The target is the iron donor protein CyaY from Candidatus Megaera.

Target sequence: MINDKDFAKEVTRIINLIAKTIEDNDITGNIDVDVNGDILNITTQSGIFVLNKQASVKEIWLSSPVSGPYHFLHDGKSWKSKSGKELFSVLSKDLDIQIKDLL

Starting nanobody, numbered sequentially along the chain: QVQLVESGGGLVQAGGSLRLSCAASGFTVSNANMHWYRQAPGKEREWVAAIAANSDVTHYADSVKGRFTISRDNAKNTVYLQMNSLKPEDTAVYYCNVMILIGGEYLEEYWGQGTQVTVSS

In silico complex, binder last:
């Protein structure tokens, strides 16, 4: 199990990685990314995505306007929902931007 | 307090139509991504449709695309699911869902109680 400090650091890393990847690949400038503490807001033509840590359960929650809500749990290798959907894969599909965990 | 109440379910013959309502309180539906899900007996809950926050952009599961329409009436703080050309496989309990950022700090997820839709052959 990931401890509280490692969870918080990992979520911060993931939020910043996602934000930077979107900013670097938003060729048309149609996507606005806002990081406010532990909350990542992504405003797109498809709607507003909200991603946020849930420290009490050590999960990452995503409100996708495209494919619905997700609760992602780290299984030792990646962030997975109960249905087996992977965090970066969901975001990449819903945003039509390749987002990969580089570490 | 946030509450979602579905209504409009019932028994309908194949090929028929129903309109479901999701009346919301405790938040403004136009400010949130609103979703419809369904759950058939013995199956996992399945995403059906979404209407995005602050827009009229909609998204649908492939199985319902072209037959179902999600919409919202901001004056009534209500989300709708218009279901046309219904098939027996659409038989399920239909739920509306919202995930809201509480206090600017964390997401909470809310579900309605569900409304039964039964499509007879």
């Amino acid at each position: 199990m990931i401890n509280d400090k490692d969870f918080a650091k990992e979520v911060t890393r993931i939020i910043n990685l996602i934000a930077k990847t979107i900013e670097d690949n938003d060729i048309t400038g149609n996507i606005d990314v806002d990081v406010n503490g532990d909350i990542l807001n992504i405003t797109t033509q498809s709607g507003i995505f909200v991603l946020n840590k849930q420290a009490s359960v050590k999960e990452i929650w995503l409100s996708s306007p495209v494919s619905g809500p997700y609760h992602f749990l780290h299984d030792g290798k990646s962030w997975k929902s109960k249905s087996g959907k992977e965090l970066f894969s969901v975001l990449s599909k819903d945003l039509d931007i390749q987002i990969k965990d580089l570490l | 307090q946030v509450q979602l109440v579905e209504s409009g379910g019932g028994l309908v013959q194949a090929g028929g139509s129903l309109r479901l309502s999701c009346a919301a309180s405790g938040f403004t539906v136009s400010n949130a991504n609103m979703h419809w899900y369904r759950q058939a007996p013995g199956k996992e809950r399945e995403w059906v449709a979404a209407i995005a926050a602050n827009s009229d952009v909609t998204h649908y599961a492939d199985s319902v695309k072209g037959r179902f329409t999600i919409s919202r009436d901001n004056a009534k703080n209500t989300v709708y699911l218009q279901m046309n050309s219904l098939k027996p496989e659409d038989t399920a309990v239909y739920y509306c869902n919202v995930m809201i950022l509480i206090g600017g700090e964390y997401l909470e997820e809310y579900w309605g109680q569900g409304t039964q839709v039964t499509v007879s052959s």

All structures and binding changes here are computed, not measured, and reflect how a predictive model rates each variant's interface.

## Mutant 1: H35K

The CDR1 swap H35K is predicted to weaken binding severely. In the starting design, H35 hydrogen-bonds to the backbone of target S64 and rests against target P65, G68 and P69. With lysine, the model cannot place the nanobody reliably, so there are no new contacts to compare. A compact ring that offers both a flat face and a hydrogen bond probably suits this loop better than a long, charged chain. H35 stays.

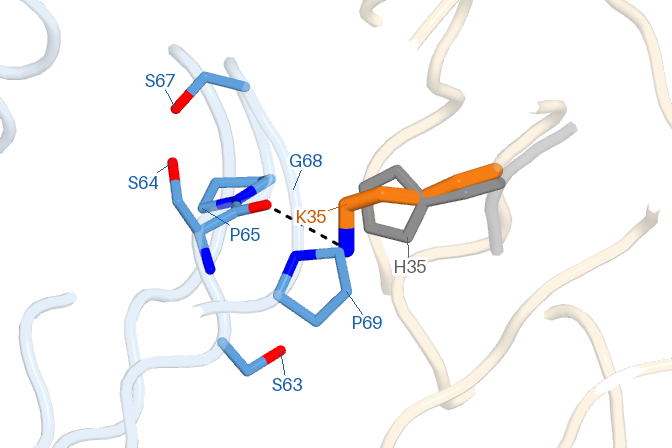
H35K beside target S64, P65, G68 and P69, with the old side chain gray, the new one orange and target residues blue. Each close-up shows one of several predicted models, with close polar atoms joined by dashes; only those that persist from model to model count as bonds in the text.

## Mutant 2: A53S

With A53S in CDR2, predicted binding is essentially unchanged. The alanine has no consistent contact with the target, and the serine's added hydroxyl brings only a glancing one with target I48. The swap is not kept.

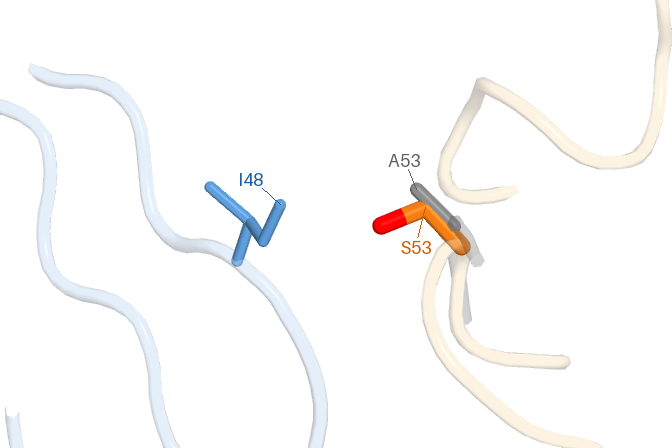
A53S and target I48.

## Mutant 3: N54G

N54G, one position further along CDR2, is predicted to be neutral. The asparagine only brushes target I48, and glycine gives up even that. This side chain seems to contribute little, and the starting sequence remains the working design.

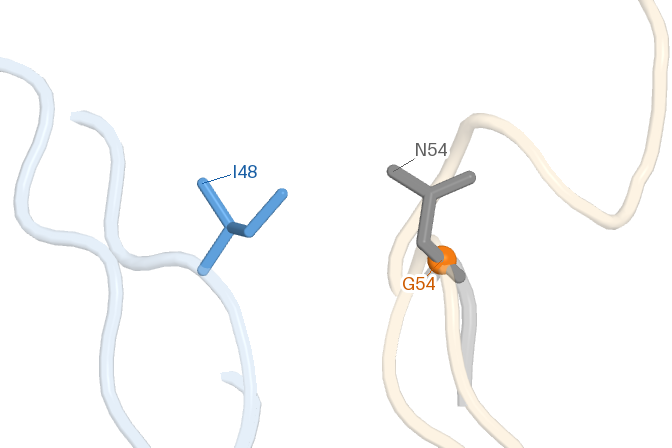
N54G and target I48.

## Mutant 4: A52T and Y106V

Pairing A52T in CDR2 with Y106V in CDR3 leaves predicted affinity about where it was. Threonine turns the alanine's light contacts with target G47 and P65 into firmer packing. Valine, like the tyrosine before it, only skims target N52 and Q54, while the binder's neighboring E105 loses its backbone hydrogen bond to target N52. These changes may offset one another, or each may matter little. Neither swap is retained.

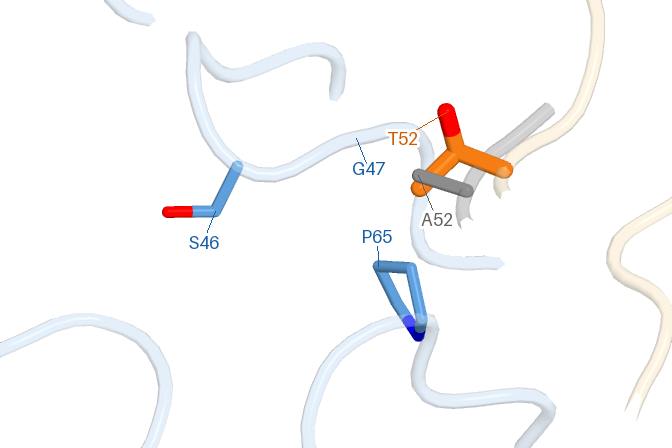
A52T with target S46, G47 and P65.

## Mutant 5: H59V

Predicted affinity falls with H59V in CDR2. The histidine lies against both S46 and V66, which belong to different target loops. Valine keeps the hydrophobic contact with V66 but loses S46, suggesting that it is too short to span the two. The working design keeps H59.

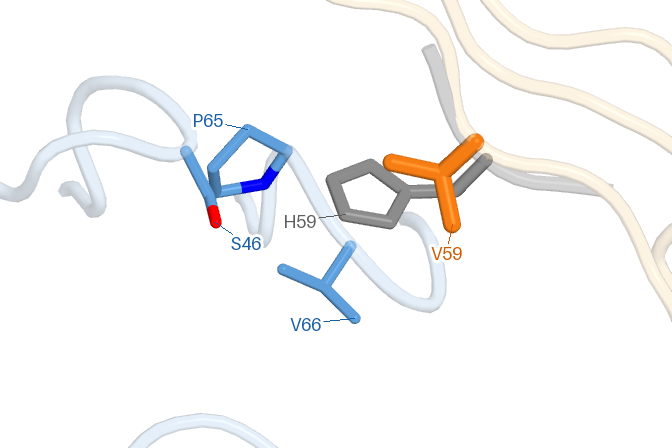
H59V with target S46, P65 and V66.

## Mutant 6: S30Y and L107M

S30Y in CDR1 and L107M in CDR3 together bring a large predicted gain. Position 30 has no consistent target contact as either serine or tyrosine. Methionine at 107 covers the same target residues as leucine, V50, N52 and W61, and keeps the backbone hydrogen bond to target Q54 while losing the one to N52.

The contacts do not explain the gain. A flexible methionine might fit more closely against the valine and tryptophan, but neither swap is tested alone, so the credit cannot be divided. Both enter the working design.

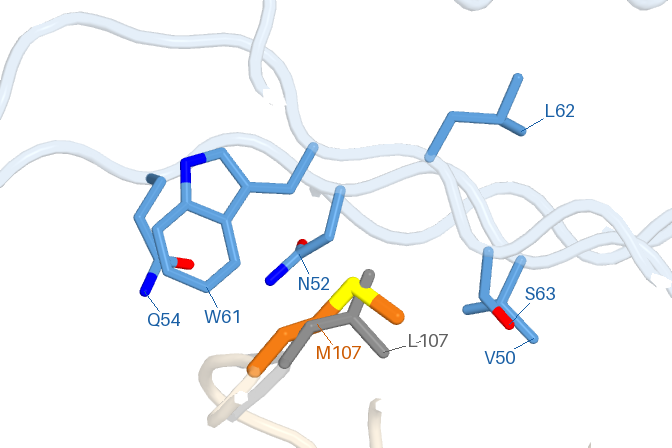
L107M with target V50, N52, Q54 and W61.

## Mutant 7: E109D

Shortening the CDR3 acid with E109D is predicted to be deleterious. Glutamate lies along target P69 and hydrogen-bonds to target H71. Aspartate keeps the bond and sits against H71, but loses P69, and a new contact between binder M99 and target L62 does not make up the difference. Since the charge is the same, glutamate's extra methylene probably matters, letting it cover the proline while reaching the histidine. E109 stays.

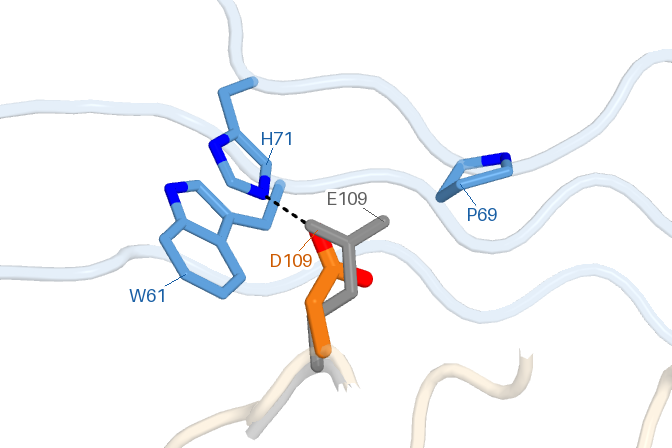
E109D with target W61, P69 and H71.

## Mutant 8: A53S

A53S returns, now alongside Y30 and M107, and predicted binding is improved. The local change is the same as in mutant 2: alanine makes no consistent contact, and serine grazes target I48. So light a touch does not account for the different outcome, but the comparison shows that a swap's predicted effect can depend on the surrounding sequence. S53 joins the working design.

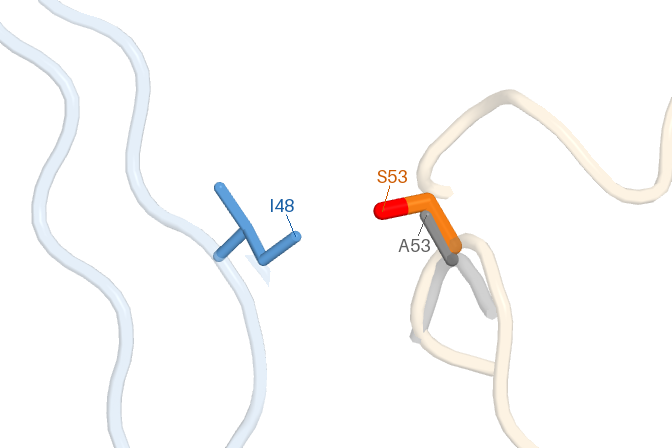
A53S next to target I48.

## Mutant 9: A52G, G104R and E105S

The combination of A52G in CDR2 with G104R and E105S in CDR3 is predicted to strengthen binding. The swapped residues themselves touch the target only lightly. G52 stays near target S46, G47 and P65, and R104 adds a faint contact with target N36 to the existing one with I39. S105 skims target N52 and K53, without the backbone hydrogen bond that E105 made to N52.

The clearer changes lie elsewhere. Binder S53 and S55 gain hydrogen bonds to the backbones of target I48 and Q45, respectively. Meanwhile, binder H35 loses target P65, framework W47 loses target V66, and binder H59 loses a bond to the backbone of target S46. Removing the methyl at 52 may let CDR2 settle against the target's backbone, though no mutant isolates that effect. All three swaps are carried forward.

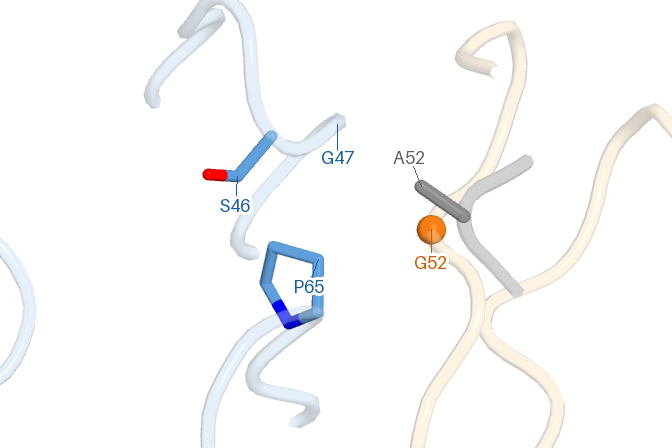
A52G with target S46, G47 and P65.

## Mutant 10: S53P, M99F and R104G

Predicted affinity falls sharply with S53P, M99F and R104G, and no dependable complex emerges. In the working design, S53 bonds to the backbone of target I48, M99 in CDR3 nestles among target W61, S63 and P69, and R104 is peripheral. Proline cannot donate a hydrogen bond and constrains the loop, while a rigid phenyl ring may not fit where methionine does. Either could contribute, and the effect of reverting 104 is unresolved. The mutant is dropped.

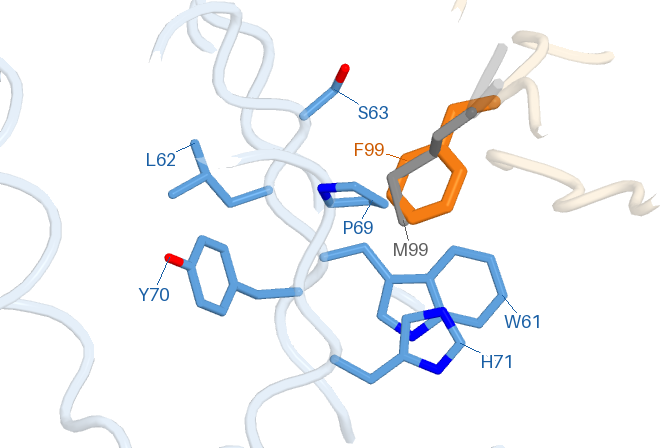
M99F with target W61, S63, P69 and H71.

## Mutant 11: L101M

L101M in CDR3 makes no appreciable difference to predicted binding. Both side chains lie against target I39 and N52, so this site appears to accept either of these similarly sized hydrophobic residues. The working design retains leucine.

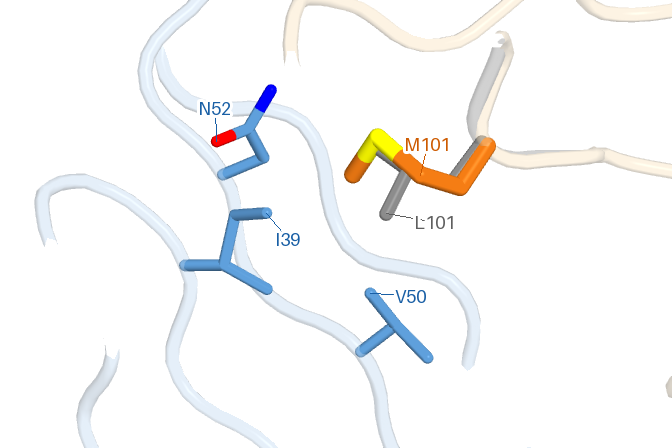
L101M with target I39, V50 and N52.

## Mutant 12: M107T

M107T produces a large predicted loss. Threonine keeps the backbone hydrogen bond to target Q54 and the contact with N52, and even adds a hydrogen bond to N52, but it no longer reaches target V50 or W61. Leucine and methionine both cover that hydrophobic pair, and burying it appears to be worth much more than the added polar contact. M107 stays.

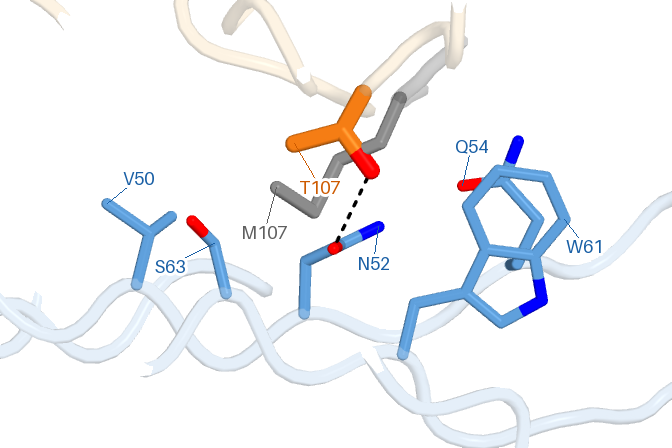
M107T with target V50, N52, Q54 and W61.

## Mutant 13: H35Y, S55N and M107V

Together, H35Y, S55N and M107V are predicted to be strongly deleterious. Tyrosine preserves the histidine's contacts with target S64, G68 and P69 and adds a hydrogen bond to S63. Asparagine at 55 keeps the bond to the backbone of target Q45 but loses S46. Valine at 107, like threonine, falls short of target V50 and W61, and binder E109 also loses target P69.

The parallel with mutant 12 makes the short residue at 107 a likely contributor, though the other swaps cannot be judged separately. None is kept.

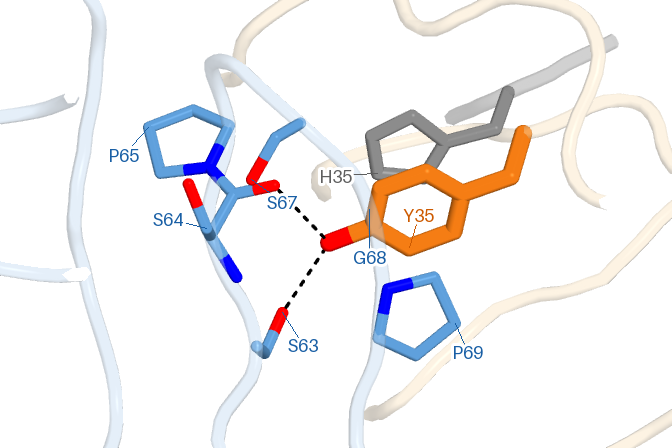
H35Y with target S63, S64, G68 and P69.

## Mutant 14: E109S

With E109S, predicted binding is greatly reduced. Serine only brushes target W61 and H71, giving up both the hydrogen bond to H71 and the packing against P69. Binder M107 picks up target L62, without rescuing the result. The series suggests that both of glutamate's roles count: aspartate keeps the bond and suffers a smaller predicted loss than serine, which keeps neither. The working design is unchanged.

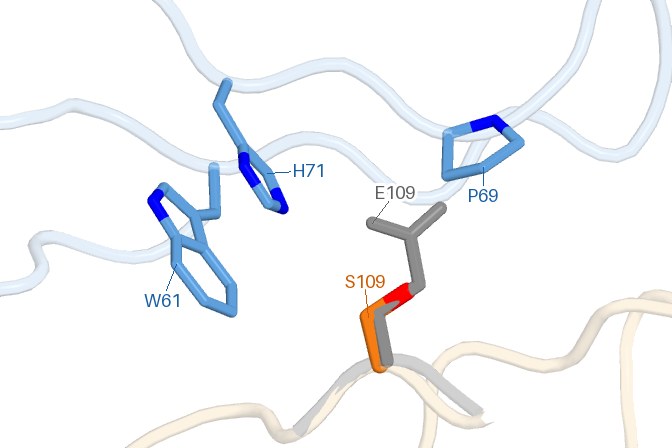
E109S with target W61, P69 and H71.

## Mutant 15: A50M and L101T

A50M in CDR2 with L101T in CDR3 is predicted to weaken binding substantially. The alanine just touches target P65 and V66, whereas methionine presses against P65. Threonine at 101 holds target I39 but loses N52.

Other contacts rearrange. Binder H59 gains a bond to the backbone of target P65, and E109 gains target W61. However, binder H35 and S55 lose their bonds to the backbones of target S64 and Q45, and framework W47 loses target S67. Extra bulk at 50 may displace the nanobody, although the smaller, more polar residue at 101 could share the blame. Both swaps are discarded.

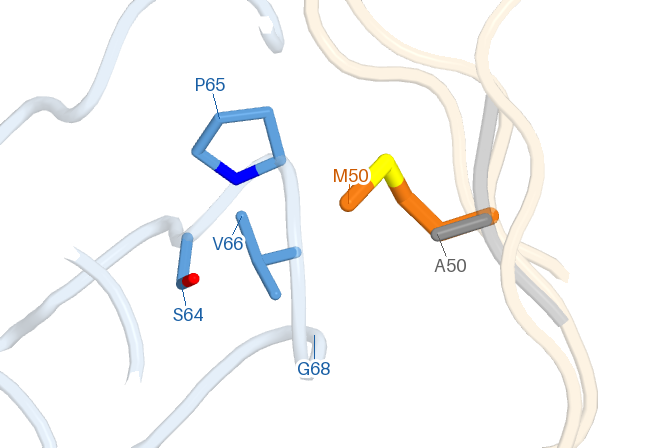
A50M with target S64, P65, V66 and G68, the old binder laid onto the new pose.

## Mutant 16: S53A, N54F and S105R

The set S53A, N54F and S105R is predicted to be neutral overall. Alanine at 53 loses the hydrogen bond to target I48, leaving light contacts with G47 and I48. Phenylalanine at 54 makes firm contact with I48, which asparagine only grazed, and R105 restores a backbone hydrogen bond to target N52. These additions may compensate for the lost bond, so the result does not show that S53 is dispensable. The swaps are not adopted.

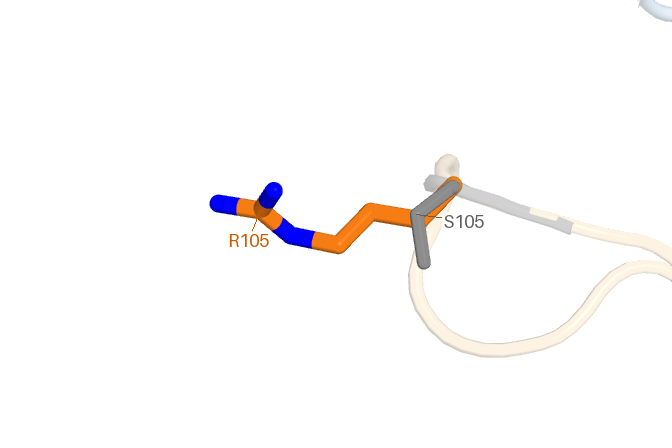
S105R, with no target residue close enough to be drawn.

## Mutant 17: S53N, V57A and L101I

A large predicted loss follows from S53N, V57A and L101I. Asparagine at 53 keeps the bond to the backbone of target I48 and adds packing there. Alanine at 57 in CDR2 holds target S46 but loses Q45, and isoleucine at 101 trades target I39 and N52 for V50. Branching close to the backbone may steer isoleucine away from the site that leucine and methionine fill, but the three effects are not separated. The working design stands.

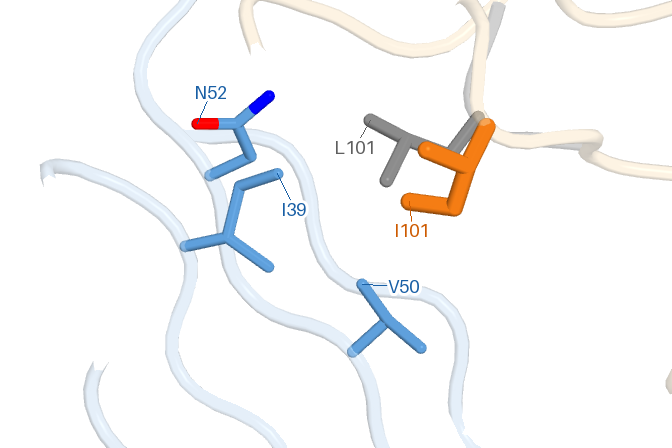
L101I with target I39, V50 and N52.

## Mutant 18: H35K and G52S

Predicted binding is severely reduced by H35K with G52S, and the model finds no trustworthy docking arrangement. The swaps replace the histidine that meets target S64, G68 and P69, and the glycine near target S46, G47 and P65. H35K alone behaved this way in mutant 1, so it is the likely cause, and little can be concluded about serine at 52. Neither is kept.

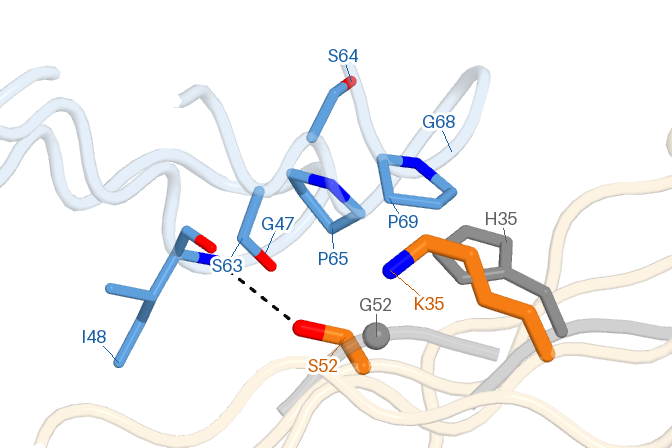
H35K and G52S with target G47, S64, P65, G68 and P69.

## Mutant 19: N33I, M99Q and S105N

With N33I, M99Q and S105N, predicted affinity drops steeply and the nanobody's placement becomes uncertain. N33 in CDR1 hydrogen-bonds to target S63 and the backbone of I48 while touching P65, and an isoleucine side chain can form neither bond. Glutamine at 99 would bring a polar amide to the largely hydrophobic site by target W61 and P69. Both are more plausible causes than the swap at lightly engaged 105, but none is isolated. The mutant is set aside.

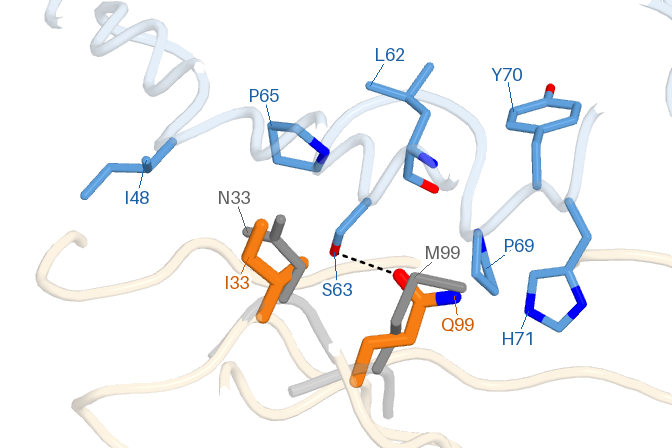
M99Q and N33I with target I48, S63, P65 and P69.

## The resulting design

The best design is mutant 9, carrying S30Y, A52G, A53S, G104R, E105S and L107M. Its interface is modelled with confidence, and its predicted binding is much improved over the start.

Final sequence: QVQLVESGGGLVQAGGSLRLSCAASGFTVYNANMHWYRQAPGKEREWVAAIGSNSDVTHYADSVKGRFTISRDNAKNTVYLQMNSLKPEDTAVYYCNVMILIGRSYMEEYWGQGTQVTVSS

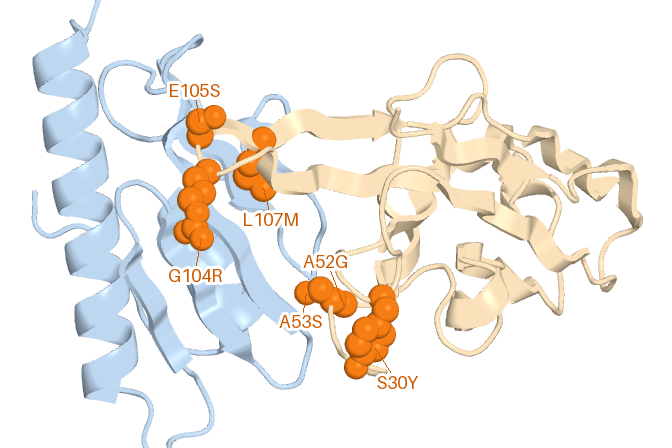
The whole final complex, with the target pale blue, the binder pale orange and side chains that differ from the start as orange spheres.

## What the predictions favor

The predictions favor a CDR3 whose side chains reach across the target's strands. Position 107 needs a long hydrophobic residue over target V50 and W61, with methionine in the best design. Position 109 favors glutamate, which spans target P69 and H71, and 101 accepts leucine or methionine against target I39 and N52. M99 is worth keeping between target W61, S63 and P69, although its replacements appear only in combinations.

Around the target's S64 to P69 loop, the modelled interface rests on hydrogen bonds from binder N33 and H35, supported by H59, N97 and framework Y37 and W47. In CDR2, the favored arrangement is small residues at 50 and 52, serines at 53 and 55 bonding to the target's backbone, and V57 against target Q45 and S46. Binder positions 54 and 104 to 106 look more tolerant, and the role of Y30 is unexplained.

The clearest things to avoid are lysine at 35, valine at 59, and short side chains at 107 or 109. Bulk at 50, proline at 53, loss of the amide at 33, and threonine or isoleucine at 101 are also suspect, though only from combined swaps.